Researcher: The target is a putative biotinylated protein from Actinomycetes, possibly a single domain of it: MAEDVVAEIVASVLEVRATPGQQIEIGDTLVLLESMKMEIPVLAEESGTLAEVLVAVGDVIQAGDVIAIYE

The starting nanobody, numbered sequentially, is: QVQLVESGGGSVQAGGSLRLSCAASGNTFSTYTVGWFRQAPGKEREGVAALSTRSGYTYYADSVKGRFTVSLDNAKNTVYLQMNSLKPEDTALYYCAARPSGGFLLRNFLGGDAYWGQGTQVTVSA

In silico complex, binder last:
């Protein structure tokens, strides 16, 4: 069972590229974050089917927030 | 703009059931996350359940898992909360909220772009 995707930094969400139901491969970009004027992609570290993305464009996230979950 | 109206609240005895409705007027729910929240007197508003109208994904707080079910009727533009096996601690003012942006984080509902209903009272007697 793939682990939840958890934020490691304070950032805002620039883009949500993954969608619920998508088959994810290692290295796929799930979301694009902005921190300190830098774009930071959140890359998948495991493969699997994505159950949901819990963040939306414009959201502020903090370390520990769940970004996405697998089925 | 979307306006949300909750209905279906009332008084029941413990073990009873109620179904709350959250009807939207204006735009459809097609890209929203719809959440149910509740606030008991003297407590902070807490998330109870949520549904993505895009994906159908549902979330439930541990305190209501197995007892509450959230569902969507697209044709009526209405989200329901079926509450079974009600307990006195479920007594609260229940709100529905919808985020057009689709995120589930409570912080971004309360401080963000969510539309809120006015609430419907649920009272569960021992």
């Amino acid at each position: 069972m793939a682990e939840d995707v958890v934020a490691e930094i304070v950032a805002s969400v620039l883009e949500v590229r993954a969608t619920p139901g998508q088959q994810i491969e290692i290295g796929d970009t799930l979301v694009l974050l902005e921190s300190m004027k830098m774009e930071i992609p959140v890359l998948a570290e495991e493969s699997g089917t994505l159950a949901e993305v819990l963040v939306a464009v414009g959201d502020v996230i903090q370390a520990g927030d769940v970004i996405a979950i697998y089925e | 703009q979307v306006q949300l109206v909750e209905s279906g609240g009332g008084s029941v005895q413990a073990g009873g059931s109620l179904r709350l409705s959250c009807a939207a007027s204006g735009n459809t729910f097609s890209t929203y996350t719809v959440g149910w929240f509740r606030q008991a007197p003297g407590k902070e508003r807490e998330g109870v359940a949520a549904l993505s109208t895009r994906s159908g994904y549902t979330y439930y707080a541990d305190s209501v898992k197995g007892r509450f079910t959230v569902s969507l009727d697209n044709a009526k533009n209405t989200v329901y909360l079926q509450m079974n096996s009600l307990k006195p601690e479920d007594t609260a003012l229940y709100y529905c909220a919808a985020r057009p942006s689709g995120g589930f984080l409570l912080r971004n509902f309360l401080g963000g772009d969510a539309y809120w209903g006015q609430g419907t009272q649920v009272t569960v007697s021992a």

Modeller: Every structure here, and every gain, loss or tie in binding, is computed rather than measured.

Researcher: Is binding gained or reduced with S55Y in CDR2 plus G103A and L105I in CDR3?

Modeller: Reduced, by prediction. In the starting nanobody, S55 hydrogen-bonds to target E52 and rests on P20, G103 skims the target's L54–A56 loop, and L105 lies against target D65. The candidate has no reliable pose, so its contacts are unknown, though tyrosine may be too large to replace that serine.

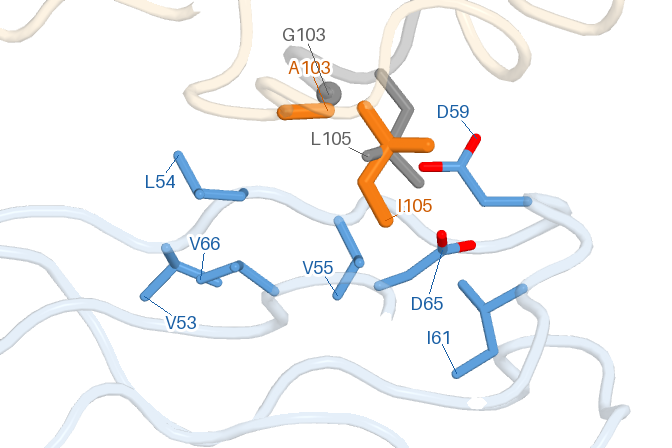
L105I and G103A near target L54, V55 and D65, with old side chains gray, new ones orange and target residues blue. The close-ups each come from a single predicted structure, whose polar contacts are dashed; the text goes by what most predictions agree on, which may be fewer bonds.

Researcher: Does the G103F, F104K variant show enhanced affinity over the starting design?

Modeller: No, predicted affinity is diminished, and the placement is uncertain. The original F104 packs against target E52 and L54, with a backbone-to-backbone hydrogen bond to L54. Lysine probably covers that leucine poorly, and a ring at 103 may not fit.

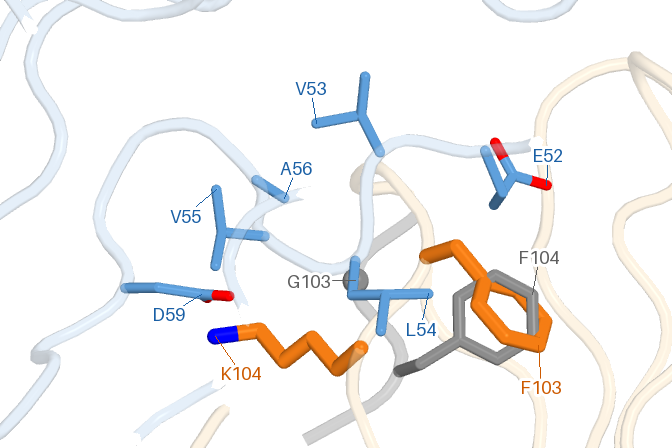
G103F and F104K, overlaid on the earlier pose, near target E52, L54 and A56.

Researcher: After F104Q and R107N, how well does this binder bind?

Modeller: Less well, the predictions suggest, with no dependable pose. The original R107 forms a salt bridge with target D65, hydrogen-bonds to the V60 backbone and leans on Q62. Asparagine is shorter and uncharged, while glutamine offers target L54 less hydrophobic surface. Either could matter.

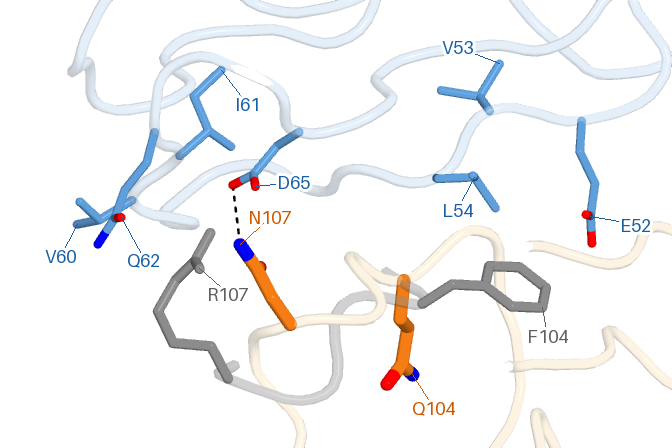
F104Q and R107N near target L54, V60, Q62 and D65.

Researcher: Would R54P with N108K make a stronger or a weaker candidate?

Modeller: Weaker, as modelled, and its position is unresolved. The nanobody's R54 normally rests on target P20, while N108 sits against D59 and hydrogen-bonds to the V60 backbone. Proline could distort CDR2, and lysine may lose asparagine's short-range fit despite the acid nearby.

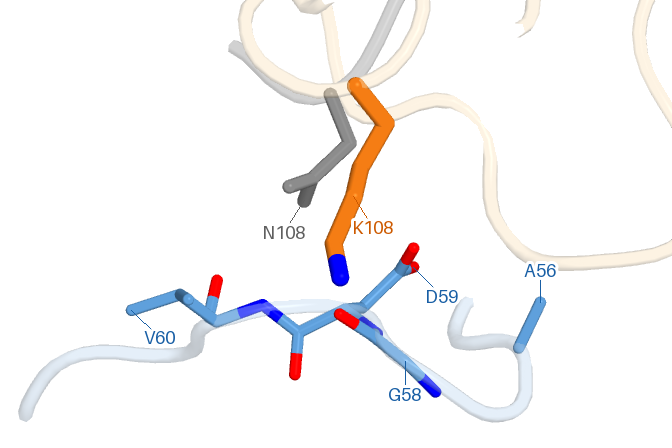
N108K, overlaid on the earlier pose, near target D59 and V60.

Researcher: Do S101L and G103V gain or reduce binding?

Modeller: They reduce predicted binding. Both original CDR3 residues only graze the target, around A56. No trustworthy pose emerges, but the loop may need small residues here for clearance or flexibility.

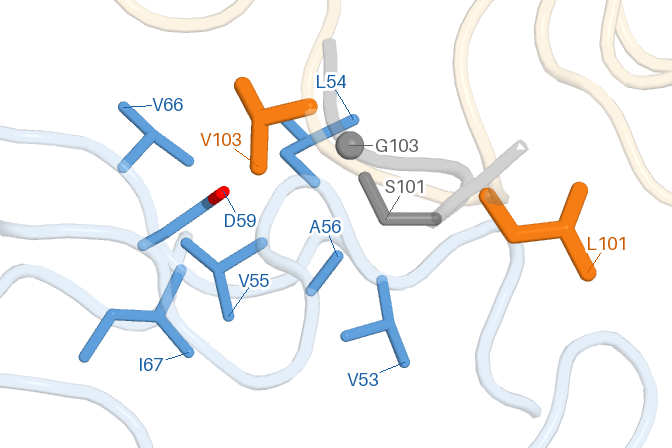
G103V and S101L, overlaid on the earlier pose, near target V55, A56 and D59.

Researcher: Is affinity enhanced by F104V, L105Y and R107Y?

Modeller: Yes, it is predicted to rise, making this the best design so far. V104 keeps the backbone bond and packing with target L54. Y105 reaches beyond D65 to pack on target V55 and V66 and hydrogen-bond to the V66 backbone. Y107 gives up arginine's salt bridge and only brushes V60–Q62. In CDR2, S55 shifts its packing from target P20 to E52, which Y57 leaves. Y105's ring and hydroxyl plausibly supply the gain, but the three mutations arrive together.

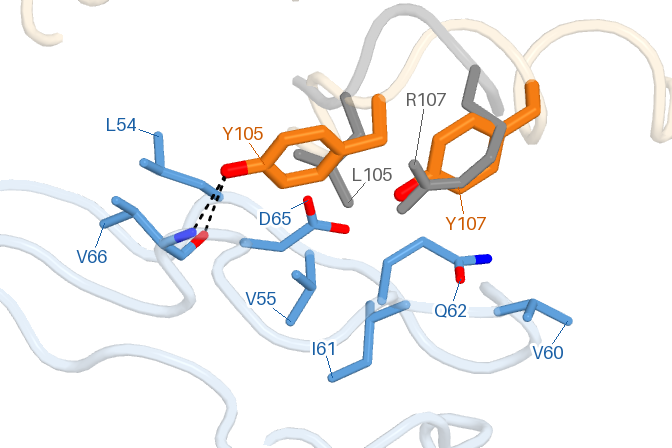
L105Y and R107Y near target V55, Q62, D65 and V66.

Researcher: With S55K and Y57M added, how well does it bind?

Modeller: Far less well, by prediction, and without a settled pose. Beforehand, S55 lies against target E52 and Y57 against L54. Lysine complements the glutamate's charge but may be too long, and methionine lacks tyrosine's flat packing face.

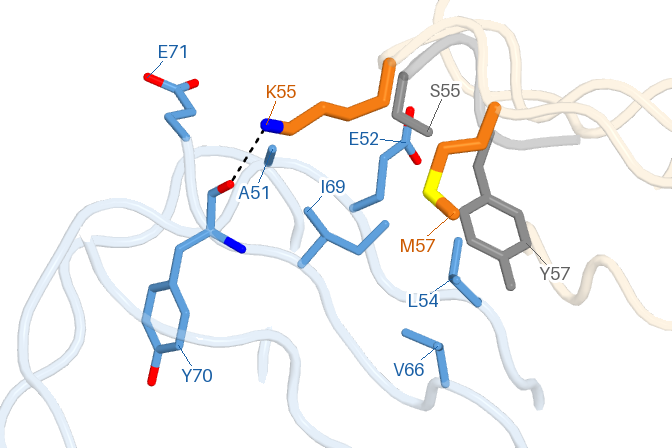
S55K and Y57M near target E52, L54 and I69.

Researcher: Is a candidate with Y57R, Y105S and Y107R stronger or weaker?

Modeller: Much weaker in the modelling, with no clear placement. It removes the rings covering target L54, V55 and V66, and serine probably cannot reach the V66 backbone. Restoring arginine at 107 apparently fails to compensate.

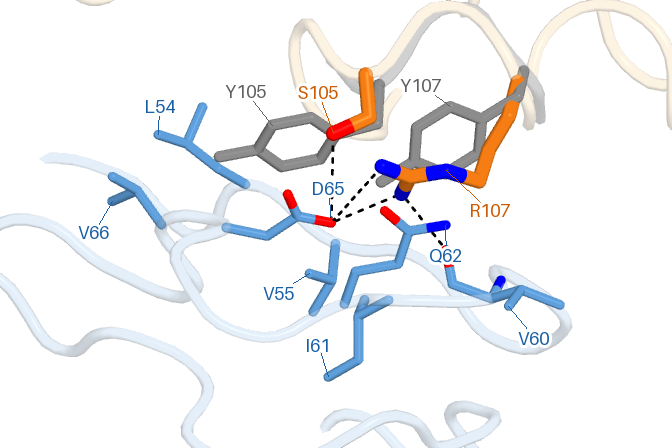
Y107R and Y105S near target V55, Q62, D65 and V66.

Researcher: Is binding gained or lost with R99Y and G103S?

Modeller: The predicted loss is large, and the pose is unreliable. In CDR3, R99 forms a salt bridge with target D59, which tyrosine cannot. Every replacement of G103 so far accompanies a decline too, though never on its own.

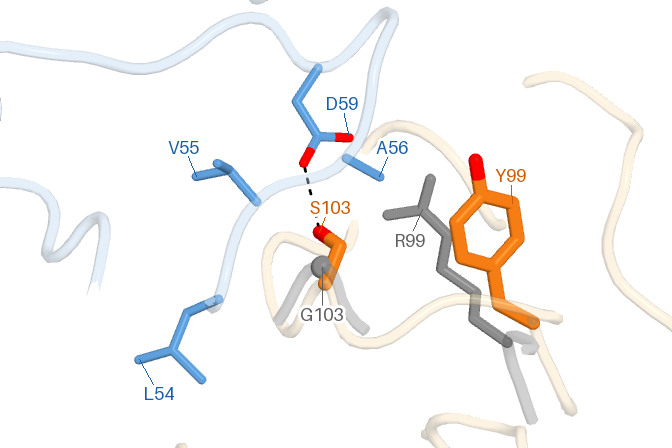
G103S and R99Y near target A56 and D59.

Researcher: Do Y57E and S101A enhance affinity over the best design so far?

Modeller: No, expected affinity falls sharply, leaving no credible pose. S101 has just a glancing contact with target A56, so I suspect Y57E more: it exchanges a ring on target L54 for a negative charge facing an acidic surface.

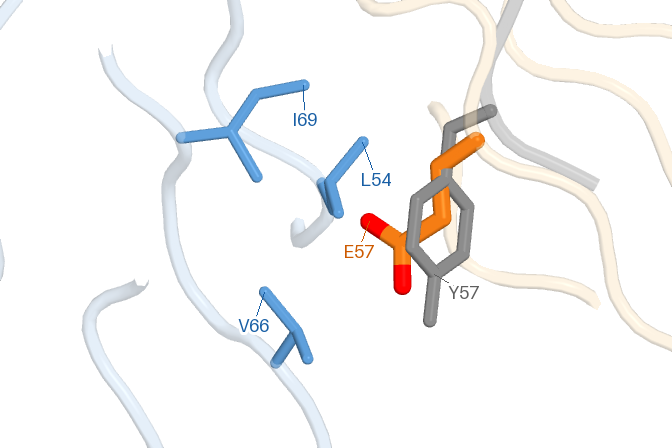
Y57E, overlaid on the earlier pose, near target L54, V66 and I69.

Researcher: How well does it bind after T31D in CDR1 and L110P in CDR3?

Modeller: Better, according to the prediction, so both carry forward. Neither original residue touches the target consistently, nor does D31, while P110 just grazes target G58 and D59. Elsewhere, Y107 gains packing on target I61 and D65, N108 bonds to the G58 backbone, and S55 loses packing on E52. Proline may stiffen CDR3 helpfully, but its effect isn't separated from D31's.

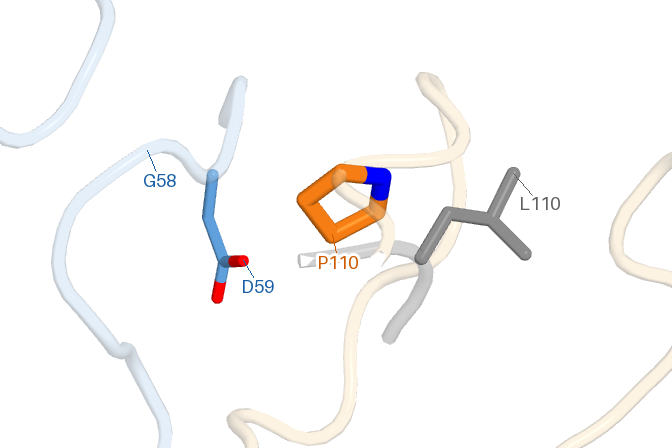
L110P, with the old binder overlaid on the new pose, near target G58 and D59.

Researcher: Would S52L and S55T give a stronger or a weaker binder?

Modeller: A far weaker one, computationally, with no convincing placement. Both CDR2 serines hydrogen-bond to target E52, S55 through its backbone as well. Leucine's side chain cannot hydrogen-bond, and threonine's extra methyl may crowd the loop.

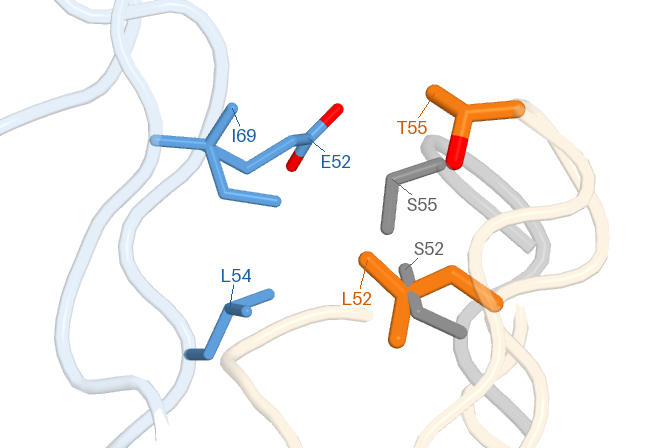
S55T and S52L near target E52 and L54.

Researcher: Is binding gained or reduced with V104I and P110A?

Modeller: Neither; predicted binding is about the same, so they aren't kept. I104 holds target L54 as valine does, backbone bond included. A110 loses proline's light touch, while Y57 gains a hydrogen bond to target D4 and packing on I69. Position 104 seems to accept several hydrophobic shapes, and proline at 110 may be dispensable.

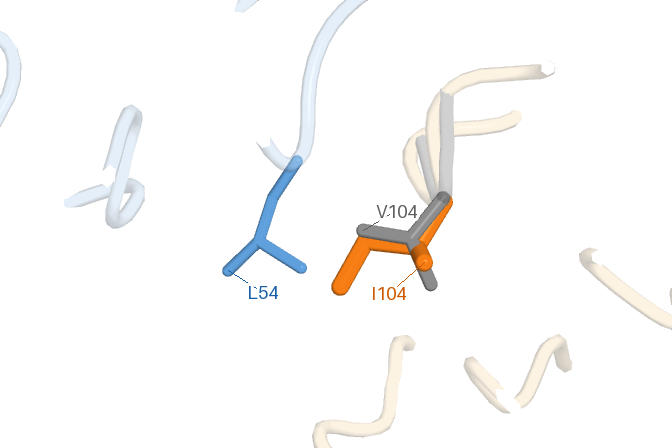
V104I beside target L54.

Researcher: Does the S52N, P110N variant show enhanced affinity?

Modeller: No, it is greatly diminished in the prediction. N52 packs against target E52 and L54 but lacks serine's hydrogen bond, and S55 trades both its bonds to E52 for simple packing. N110 makes no lasting contact, and Y107 slips off target V60. Losing the bonds around the glutamate is the likeliest cost.

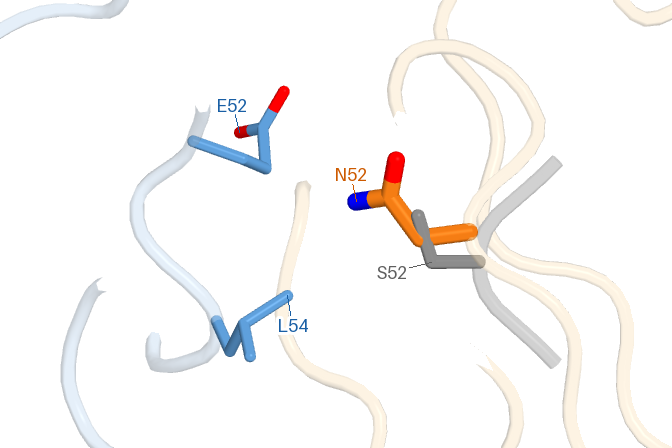
S52N beside target E52 and L54.

Researcher: After S52V and R54K, how well does it bind?

Modeller: Much less well, as computed, and no pose is dependable. Valine cannot supply serine's hydrogen bond to target E52. Lysine keeps the charge at 54 but may not reproduce arginine's packing on target P20 and E52.

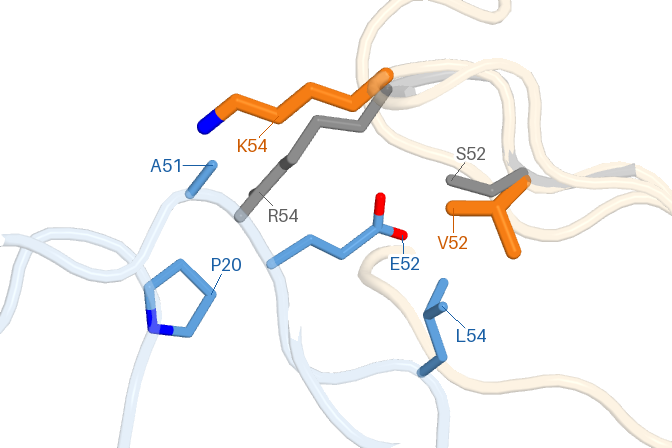
R54K and S52V, overlaid on the earlier pose, near target P20 and E52.

Researcher: Is the candidate with S52R and V104F stronger or weaker?

Modeller: Stronger, by prediction, and it becomes the best design so far. R52 replaces serine's hydrogen bond with a salt bridge to target E52 and packs on E52 and L54. The restored F104 keeps valine's contacts with L54. S55 gains packing on target E52 and Y57 moves from V66 to I69, while Y105 loses V55 and Y107 loses V60. Position 52 seems to accept a larger residue if it still bonds to the glutamate, though F104 may share the credit.

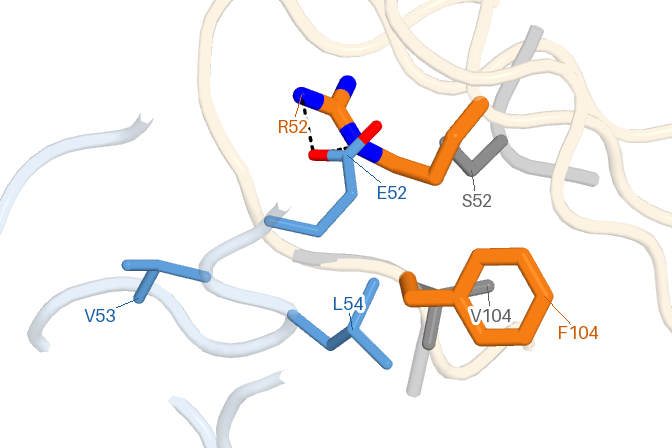
S52R and V104F near target E52 and L54.

Researcher: Do R52S and Y57R gain or reduce binding?

Modeller: They reduce predicted binding steeply, and the pose becomes uncertain. The salt bridge from 52 to target E52 goes, as does the ring on L54 and I69. Serine serves at 52 in earlier designs, so Y57R is the stronger suspect.

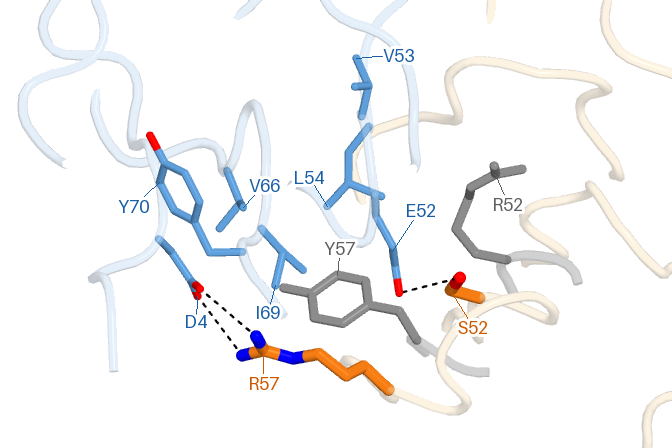
Y57R and R52S near target E52, L54 and I69.

Researcher: Is affinity enhanced with G102E and Y105W?

Modeller: No, modelled affinity is far lower. Glycine at 102 skims target V53 and L54, whereas E102 packs on A56. W105 has no stable contact, forfeiting tyrosine's packing on target D65 and its bond to the V66 backbone. R99's salt bridge to target D59 also disappears, perhaps disturbed by the new acid.

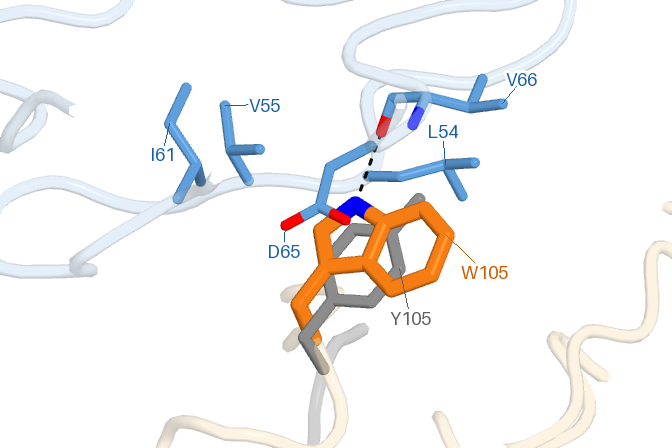
Y105W near target V55, D65 and V66.

Researcher: Which design is best overall, and what does this target want?

Modeller: The best carries T31D, S52R, L105Y, R107Y and L110P. It is predicted to bind far better than the start, with a confidently modelled interface: QVQLVESGGGSVQAGGSLRLSCAASGNTFSDYTVGWFRQAPGKEREGVAALRTRSGYTYYADSVKGRFTVSLDNAKNTVYLQMNSLKPEDTALYYCAARPSGGFYLYNFPGGDAYWGQGTQVTVSA

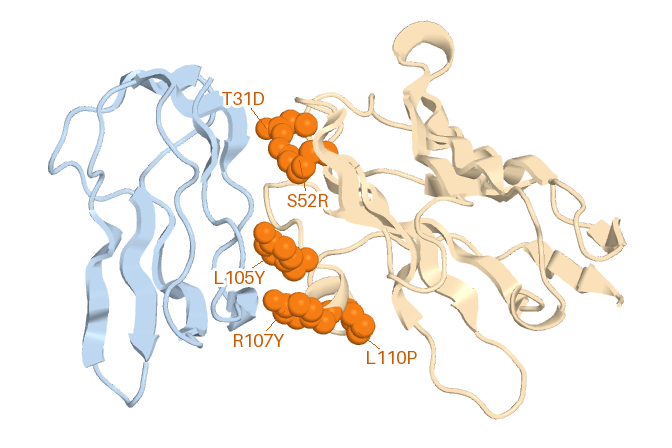
The final complex, with the target pale blue, the binder pale orange and side chains differing from the start as orange spheres.

The predictions favor CDR2 surrounding target E52, with a salt bridge from R52, hydrogen bonds from a small S55, and R54 packing there and on P20. They favor hydrophobic cover for target L54, from tyrosine at 57 and phenylalanine, valine or isoleucine at 104, whose backbone bonds to it.

In the rest of CDR3, they favor R99 pairing with target D59, Y105 and N108 bonding to the V66 and V60 backbones, and Y107 packing on Q62 and bonding to D65. D31's charge lies near target E52, so its value is uncertain.

Since mutations come in groups, the cautions are inferences: avoid enlarging G102, G103 or S55, replacing Y57 or Y105, putting polar side chains at 104, or leaving target E52 without bonding partners.